# Side-chain replacements in a minibinder against a HAD family phosphatase

The target was a HAD family phosphatase from Bacteroidota.

Target sequence: MFDKTPTSEIKALFLDIGGVLISNGWQHQSRYKAIAKFGLKKQEVEARHKLVFVTYESGKITHDEYLDWVIFYEPRTFSKQDFTDFMFTQSVAIAGSIDFFKEIKQKHQLKVFAVSNEGRELNAYRIKHFKLDELFDGYISSCYVHLHKPDTAMLKLASDISHTLPEHALYVDDGKLLTEIASGMGFQTLHFQSLQKTKTLIKTFLFQHGADT

Starting binder sequence: MTPEERARQREQGERVLRELARVPSDVDPLEAFRRMPPEEQEALLALLANSEDPGLLYNARRAA

Backbone model:
């Protein structure tokens, strides 16, 4: 069985942030570290997190409200700022990734848009701290648009805002299921597993139409 | 907690999940949850704690 993936010229990158450019800043591992550090009850914190996290990432409750639900449901010996500082320090750049995508953007004259699930305050911190404005032309972030991956409306919005048809956009995400959903919508897709593998694989998308450079 | 008590709590949590999934889009499901009796709140939290699906409420609401 052969693959009939379109080979259209890529004009835009749609990039996930967590797991592609920066660590997934508030996933299981980061939360478990916070639970241990602050002496929290793992089962209760995780249940409360699951209750509200998608609502928080969709920008429908504030960071302060998220913390009230998940952490400060009872008195604590630490402040919301103490917890927030720790939470934000879990964001670590994936070595060389941001610089690589800046180089690709410039070399191939690409539009670059973020397509990410992120809470509003963490998103703002990451944009500033990692200077993501130097890479991104715009942010289709769940907290801004009040949608959440894997809702296909989010990628449709990214296509519309960027004025880029799916076959001319390369969606890059560390979530295998998300890349499969995007592929079914007609996007070209790359499952990010490591920067080294991505450097090799991305050539098959970018050099198809610029073979003499 | 006995196996029977756990089963009843799980069943109650599932009913609460279905109630929250049907909350209209212009109603805050967290506010609806906040108004529930403590026993129902505890049942939903127990269901969420034991679920392998990290988006259980979100997925239920999207399907509704």
């Amino acid at each position: 069985m052969f693959d009939k993936t379109p080979t259209s010229e890529i004009k835009a990158l749609f990039l996930d942030i967590g797991g592609v450019l920066i660590s997934n800043g508030w996933q299981h591992q980061s939360r478990y570290k916070a639970i241990a550090k602050f002496g929290l009850k793992k089962q209760e914190v995780e249940a409360r997190h699951k209750l509200v996290f998608v609502t928080y990432e969709s920008g429908k409750i504030t960071h302060d409200e998220y913390l009230d639900w998940v952490i400060f449901y009872e008195p604590r010996t630490f402040s919301k700022q103490d917890f927030t500082d720790f939470m934000f320090t879990q964001s670590v750049a994936i070595a060389g990734s941001i610089d690589f995508f800046k180089e690709i953007k410039q070399k191939h004259q690409l539009k670059v848009f973020a397509v990410s699930n992120e809470g509003r305050e963490l998103n703002a911190y990451r944009i500033k701290h990692f200077k993501l404005d130097e890479l991104f032309d715009g942010y289709i972030s769940s907290c801004y648009v009040h949608l959440h991956k894997p809702d296909t409306a989010m990628l449709k919005l990214a296509s519309d805002i960027s004025h880029t048809l799916p076959e001319h956009a390369l969606y890059v995400d560390d979530g295998k299921l998300l890349t499969e959903i995007a592929s079914g919508m007609g996007f070209q897709t790359l499952h990010f597993q490591s920067l080294q593998k991505t450097k090799t694989l991305i050539k098959t998308f970018l050099f198809q139409h610029g073979a003499d450079t | 907690m006995t196996p029977e008590e756990r089963a009843r709590q799980r069943e109650q949590g599932e009913r609460v999940l279905r109630e929250l999934a049907r909350v209209p889009s212009d109603v805050d499901p967290l506010e609806a949850f906040r108004r529930m009796p403590p026993e129902e709140q505890e049942a939903l939290l127990a269901l969420l704690a034991n679920s392998e699906d990290p988006g259980l409420l979100y997925n239920a609401r999207r399907a509704a």

Every structure and binding outcome described here was predicted by computer rather than measured.

1. The first mutant carried R34P and A49P. In the starting binder, R34 on helix 2 lay against target W69, and A49 on helix 3 grazed target Q43, A47 and K50. The pair was predicted to impair binding, and no reliable pose emerged. Proline lacks the amide hydrogen that a helix uses for backbone bonding, so either replacement may have distorted its helix.

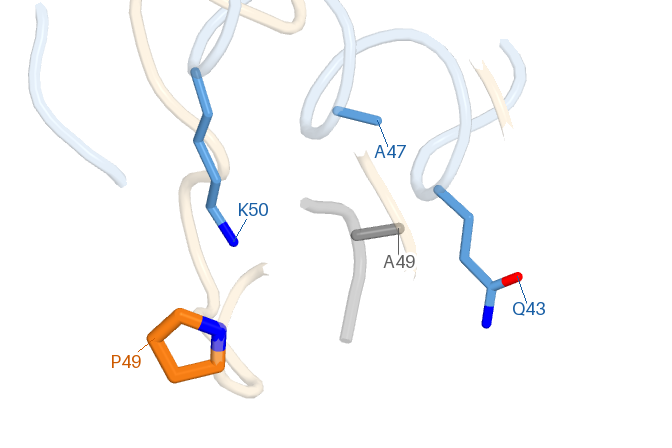
A49P laid onto the parent's pose near target Q43, A47 and K50, with the old side chain gray, the new one orange and target residues blue. Throughout, dashed lines are the polar contacts of just the one model drawn; the text counts only contacts that most of the models share.

2. Next came L45K with L57F. Binder L45 rested on target A47 and R48, while L57 on helix 4 only brushed target L51. These replacements were predicted to impair binding and left the binder's placement uncertain. A lysine beside target R48 could have brought charge repulsion, though its effect could not be separated from that of the phenylalanine.

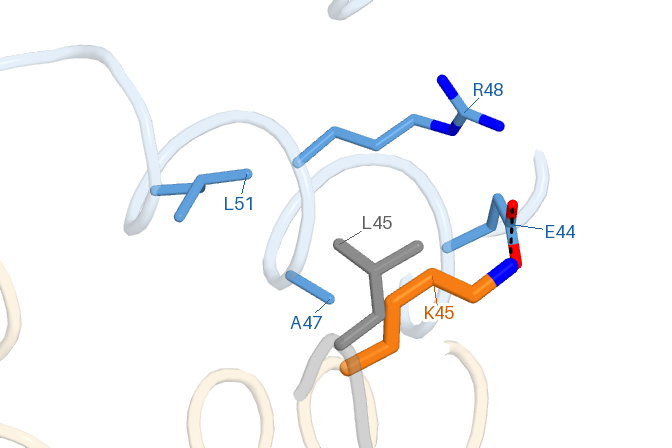
L45K beside target E44, A47, R48 and L51.

3. L30H and F33D changed one face of helix 2. Both original residues contacted target L51 and W69, and L30 also reached target V52 and I61. The prediction was impaired binding, without a dependable pose. Polar side chains, especially a charged aspartate, were probably costly to bury against so hydrophobic a patch.

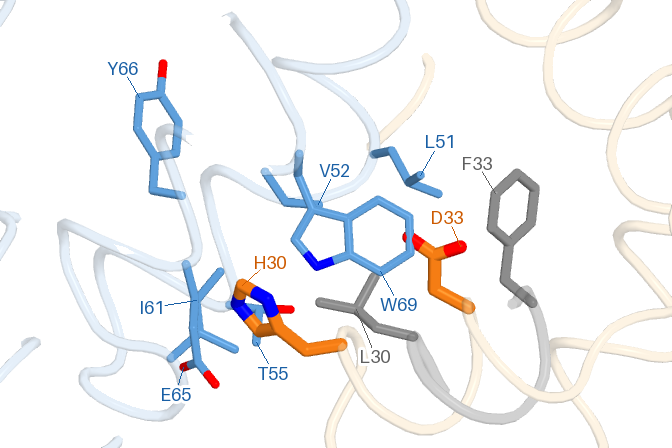
L30H and F33D laid onto the parent's pose near target L51, V52, I61 and W69.

4. R34K shortened the side chain lying on target W69, and A49G removed the methyl group near target Q43, A47 and K50. Together they were predicted to improve binding, and this mutant became the parent. K34 made no persistent contact and G49 stayed marginal, but binder L57 now settled against target L51. A small adjustment in seating may have helped; the contacts at the replaced positions did not explain the gain.

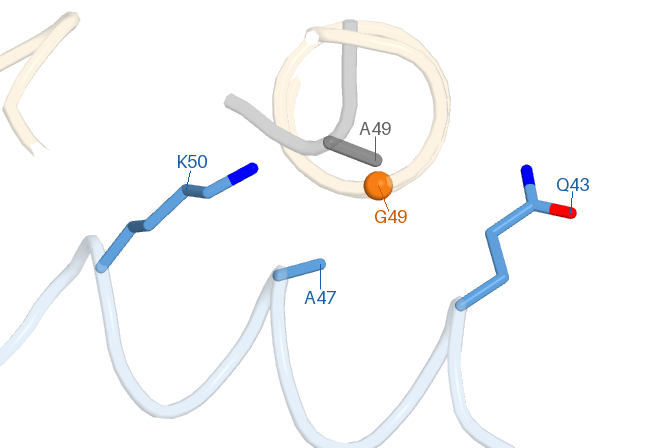
A49G near target Q43, A47 and K50.

5. L48M was paired with S51T. Binder L48 sat against target A47 and L51, and both it and binder S51 made backbone hydrogen bonds to target K50. This combination was predicted to impair binding severely, and the binder could not be placed with confidence. Although both replacements were conservative, a flexible methionine or a beta-branched threonine might have upset the close approach those bonds required.

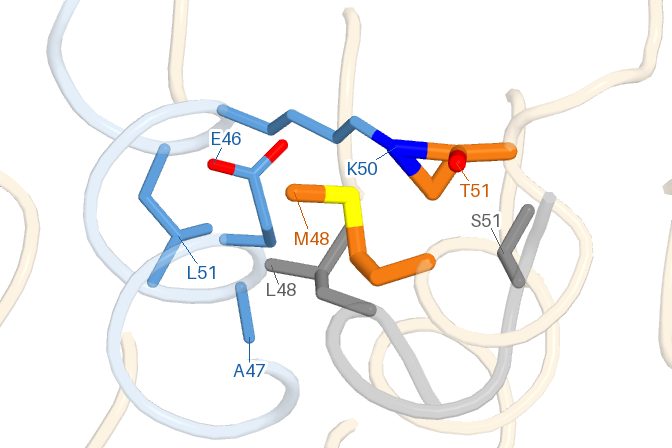
L48M and S51T with target E46, A47, K50 and L51.

6. L48Y and G49V altered neighbors on helix 3, the leucine that met target A47, K50 and L51 and the glycine that skirted target Q43 and A47. A large impairment of binding was predicted, with no trustworthy pose to inspect. Tyrosine may have been too bulky for the leucine's site, and valine could have added crowding.

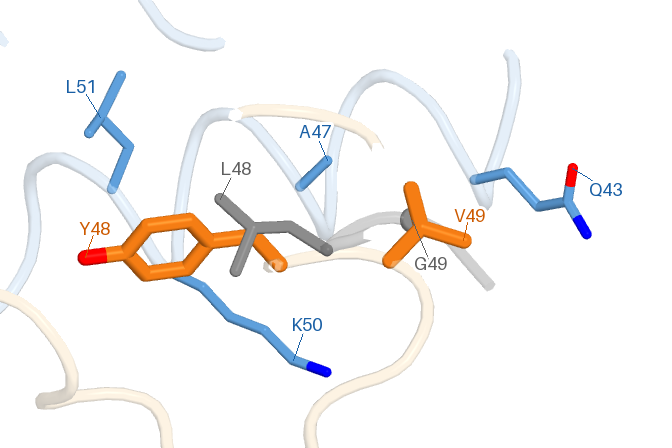
L48Y and G49V with target Q43, A47, K50 and L51.

7. Two leucines changed in the mutant with L30I and L48E. In the parent, L30 touched target V52 and W69, while L48 lay on target A47 and L51. The replacements were predicted to impair binding greatly, and no convincing pose was found. Burying a carboxylate was the likelier problem, although isoleucine's different branching could also have mattered.

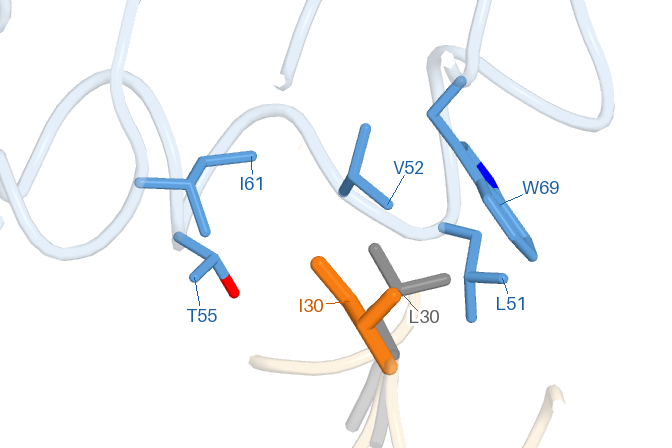
L30I among target L51, V52, T55, I61 and W69.

8. L45W and N50Y put aromatic rings on helix 3, where L45 had covered target A47 and R48 and N50 had hydrogen-bonded to target Q43. Predicted binding was strongly impaired, and the arrangement of the complex was unresolved. The rings may have been hard to accommodate, and the asparagine's hydrogen bond was presumably given up.

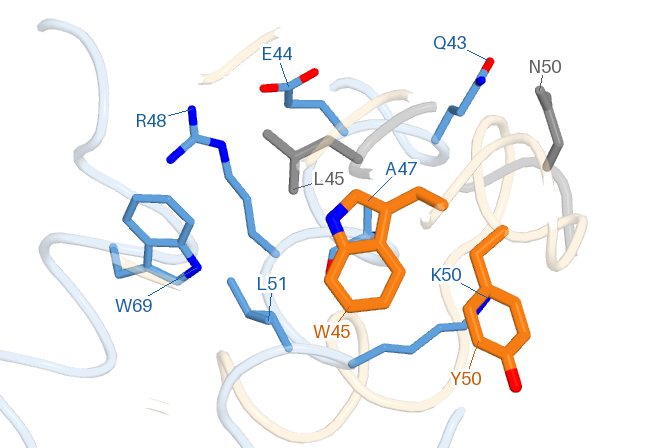
L45W and N50Y laid onto the parent's pose near target Q43, A47, R48 and K50.

9. P29A came with L57F. Binder P29 had only glancing contact with target L51 and T55, and L57 leaned on target L51. The pair was predicted to improve binding greatly, and both replacements were carried forward. A29 had no lasting contact, while F57 stayed on target L51. Elsewhere, binder D26 gained a salt bridge to target K60, V27 met that same lysine, and L30 reached target T55. Removing the proline may have let the start of helix 2 seat better, though neither replacement was tested alone. The result also pointed toward L45K as the liability in mutant 2, albeit in a different parent.

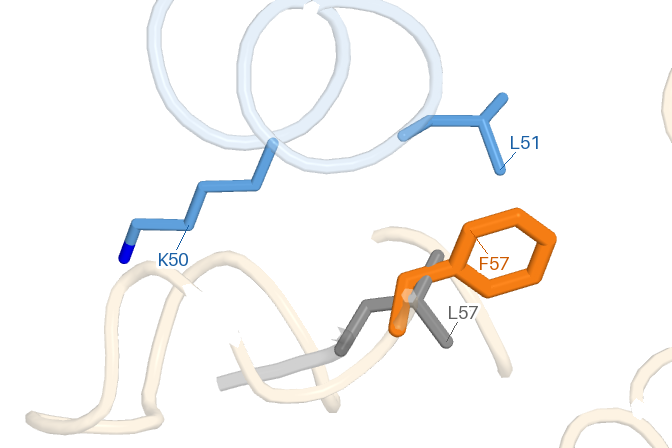
L57F beside target K50 and L51.

10. L45Q and G49L replaced the leucine on target A47 and R48 and the glycine just within reach of target A47 and K50. They were predicted to impair binding substantially. Q45 held target A47 but not R48, and L49 pressed against target Q43, E46 and A47. Meanwhile binder V27 lost target K60, and L30 lost target T55. The added packing at position 49 apparently did not make up for what was lost at position 45 and along helix 2.

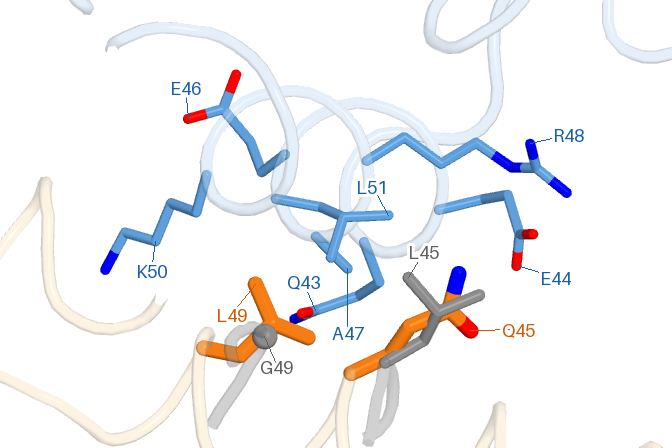
L45Q and G49L with target Q43, E46, A47 and R48.

11. P54D and G55Y lay in the binder loop before helix 4, where P54 skimmed target K50 and G55 had no consistent partner. The replacements were predicted to improve binding, making this mutant the parent. D54 formed a hydrogen bond to target H28 and a salt bridge with target K50, while Y55 covered target F53 and V54. Either the polar pairing or the newly buried hydrophobic surface could have supplied the gain.

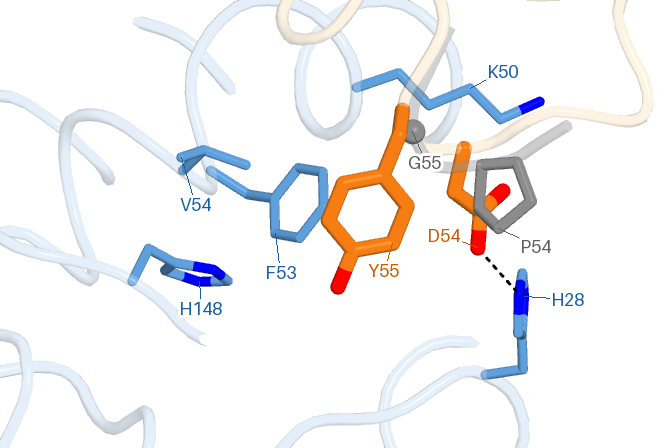
P54D and G55Y with target H28, K50, F53 and V54.

12. L30Y was combined with R62H. Binder L30 nestled among target L51, V52, T55 and W69, whereas R62 scarcely reached target D151. The computed result was a large impairment of binding. Y30 kept target V52 and W69 but exchanged L51 and T55 for I61, and H62 made no stable contact. Binder L48 also lost its packing against target K50. The longer, polar-tipped ring probably fitted this hydrophobic site less well than leucine.

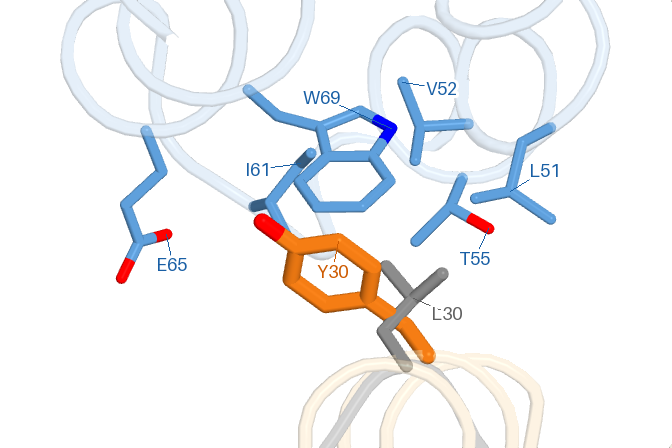
L30Y among target L51, V52, T55, I61 and W69.

13. L45F and S51R changed the leucine over target A47 and R48 and the serine with a backbone hydrogen bond to target K50. The two were predicted to impair binding. Yet F45 retained the leucine's partners and added target L51, and R51 preserved the backbone bond, so the contacts gave no clear explanation. Ring bulk, or extra positive charge near target K50, may have been responsible.

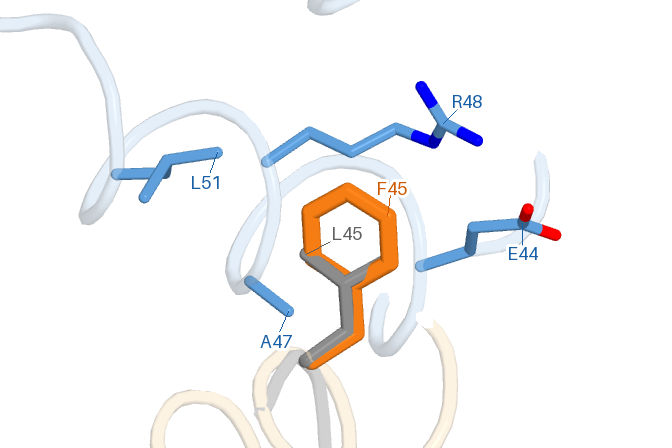
L45F beside target E44, A47, R48 and L51.

14. D26P removed the aspartate paired with target K60, and L45A trimmed the side chain on target A47 and R48. This was predicted to impair binding sharply. The binder shifted, with A45 now against target Q43, and V27, L30 and F33 lost target K60, T55 and W69, respectively. Binder E52 reached target H28, while D54 gained a salt bridge to target R31 but came near the like-charged target E46. Weakening two separate anchors plausibly let the binder slide.

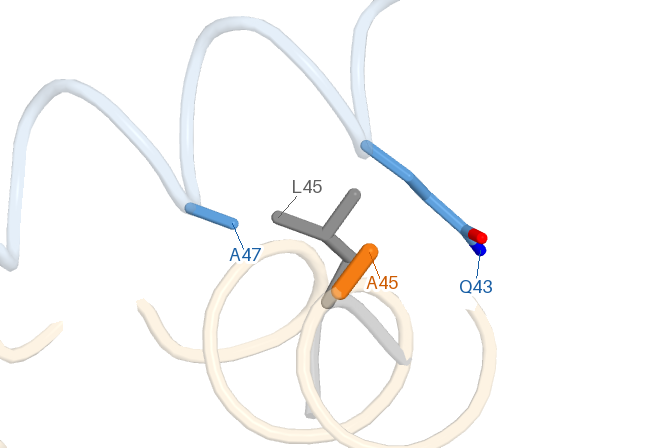
L45A near target Q43 and A47, with the parent laid onto the mutant's pose.

15. In the mutant with N50S and F57T, smaller residues replaced the asparagine bonded to target Q43 and the ring resting on target L51. Modelled binding was heavily impaired. S50 only grazed target Q43, and T57 found no regular partner. Helix 4 also changed its contacts, as binder Y58 moved from target V54 to L51 and binder N59 took up V54. The lost hydrophobic cover, the lost hydrogen bond, or both probably accounted for the drop.

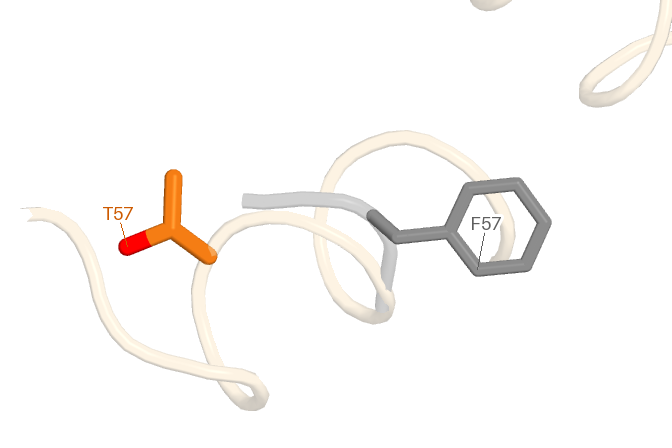
F57T, with the parent laid onto the mutant's pose.

16. G49Y and D54W replaced the glycine lightly touching target Q43, A47 and K50 and the aspartate engaging target H28 and K50. They were predicted to leave binding about the same, and the parent was kept. Y49 lay along target Q43, E46 and A47 with a backbone hydrogen bond to K50, and W54 rested on target R31 and K50. Binder Y58 gained packing on target L51 and hydrogen bonds to the backbone of target L51 and T55. These gains may have been offset, since binder D26 lost packing against target K60 and N50 lost its bond to target Q43.

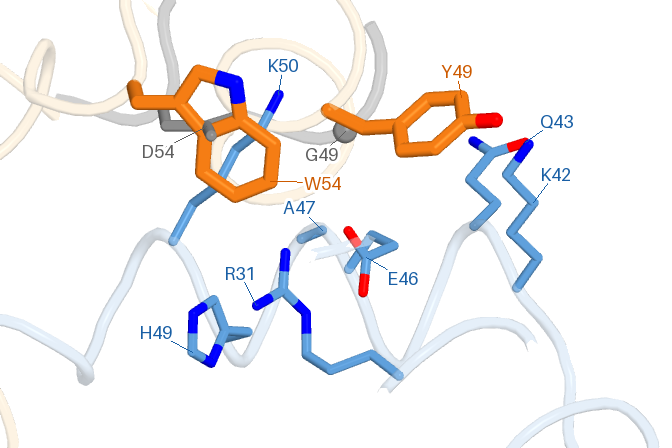
D54W and G49Y with target R31, Q43, E46, A47 and K50.

17. G49A and D54L changed the same peripheral glycine and the same partner of target H28 and K50. Predicted binding was essentially unchanged, so neither replacement was retained. A49 remained marginal, L54 lay against target K50 and F53, and binder N50 lost its hydrogen bond to target Q43. Nonpolar packing seemed able to substitute for the aspartate's polar contacts, which suggested, without isolating it, that Y55 mattered more in mutant 11.

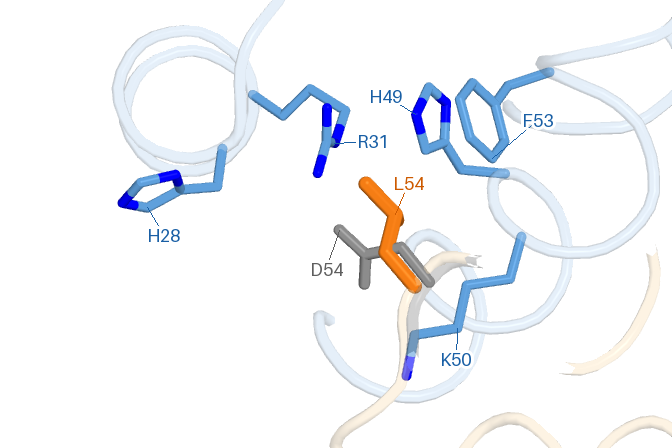
D54L with target H28, R31, K50 and F53.

The best design overall was mutant 11, which carried P29A, R34K, A49G, P54D, G55Y and L57F. Together these were predicted to improve binding greatly over the start, and the interface was modelled with confidence.

Final binder sequence: MTPEERARQREQGERVLRELARVPSDVDALEAFKRMPPEEQEALLALLGNSEDDYLFYNARRAA

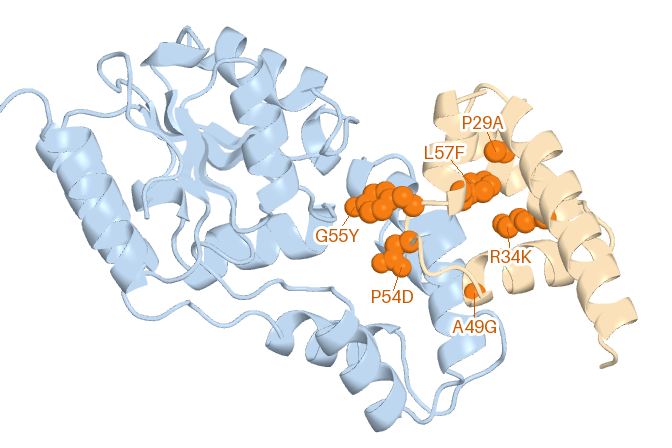
The final complex, with the target pale blue, the binder pale orange and side chains that differ from the start as orange spheres.

The predictions favored a binder that covered the target's hydrophobic surface around L51, V52 and W69. Binder L30, F33, L48 and F57 did this, with K34 also against target W69 in the final model and L45 on target A47 and R48. Leucine was the preferred residue at binder positions 30, 45 and 48: every mutant that replaced one had poorer predicted binding, though each also carried a second replacement. Aromatic residues at 55, over target F53 and V54, and at 57 accompanied predicted gains, as did alanine in place of proline at 29. Binder Y58 added cover on target V54.

Around that core, the favored design placed an acid at 26 and a valine at 27 against target K60, and an asparagine at 50 against target Q43. It also held target K50 through backbone hydrogen bonds from binder positions 48 and 51. Positions 49 and 54 appeared more permissive, accepting glycine, alanine or tyrosine and aspartate, leucine or tryptophan, respectively, in the pairings tried. The predictions argued against polar or charged residues on the hydrophobic face, resizing the core leucines, and adding prolines to the contacting helices.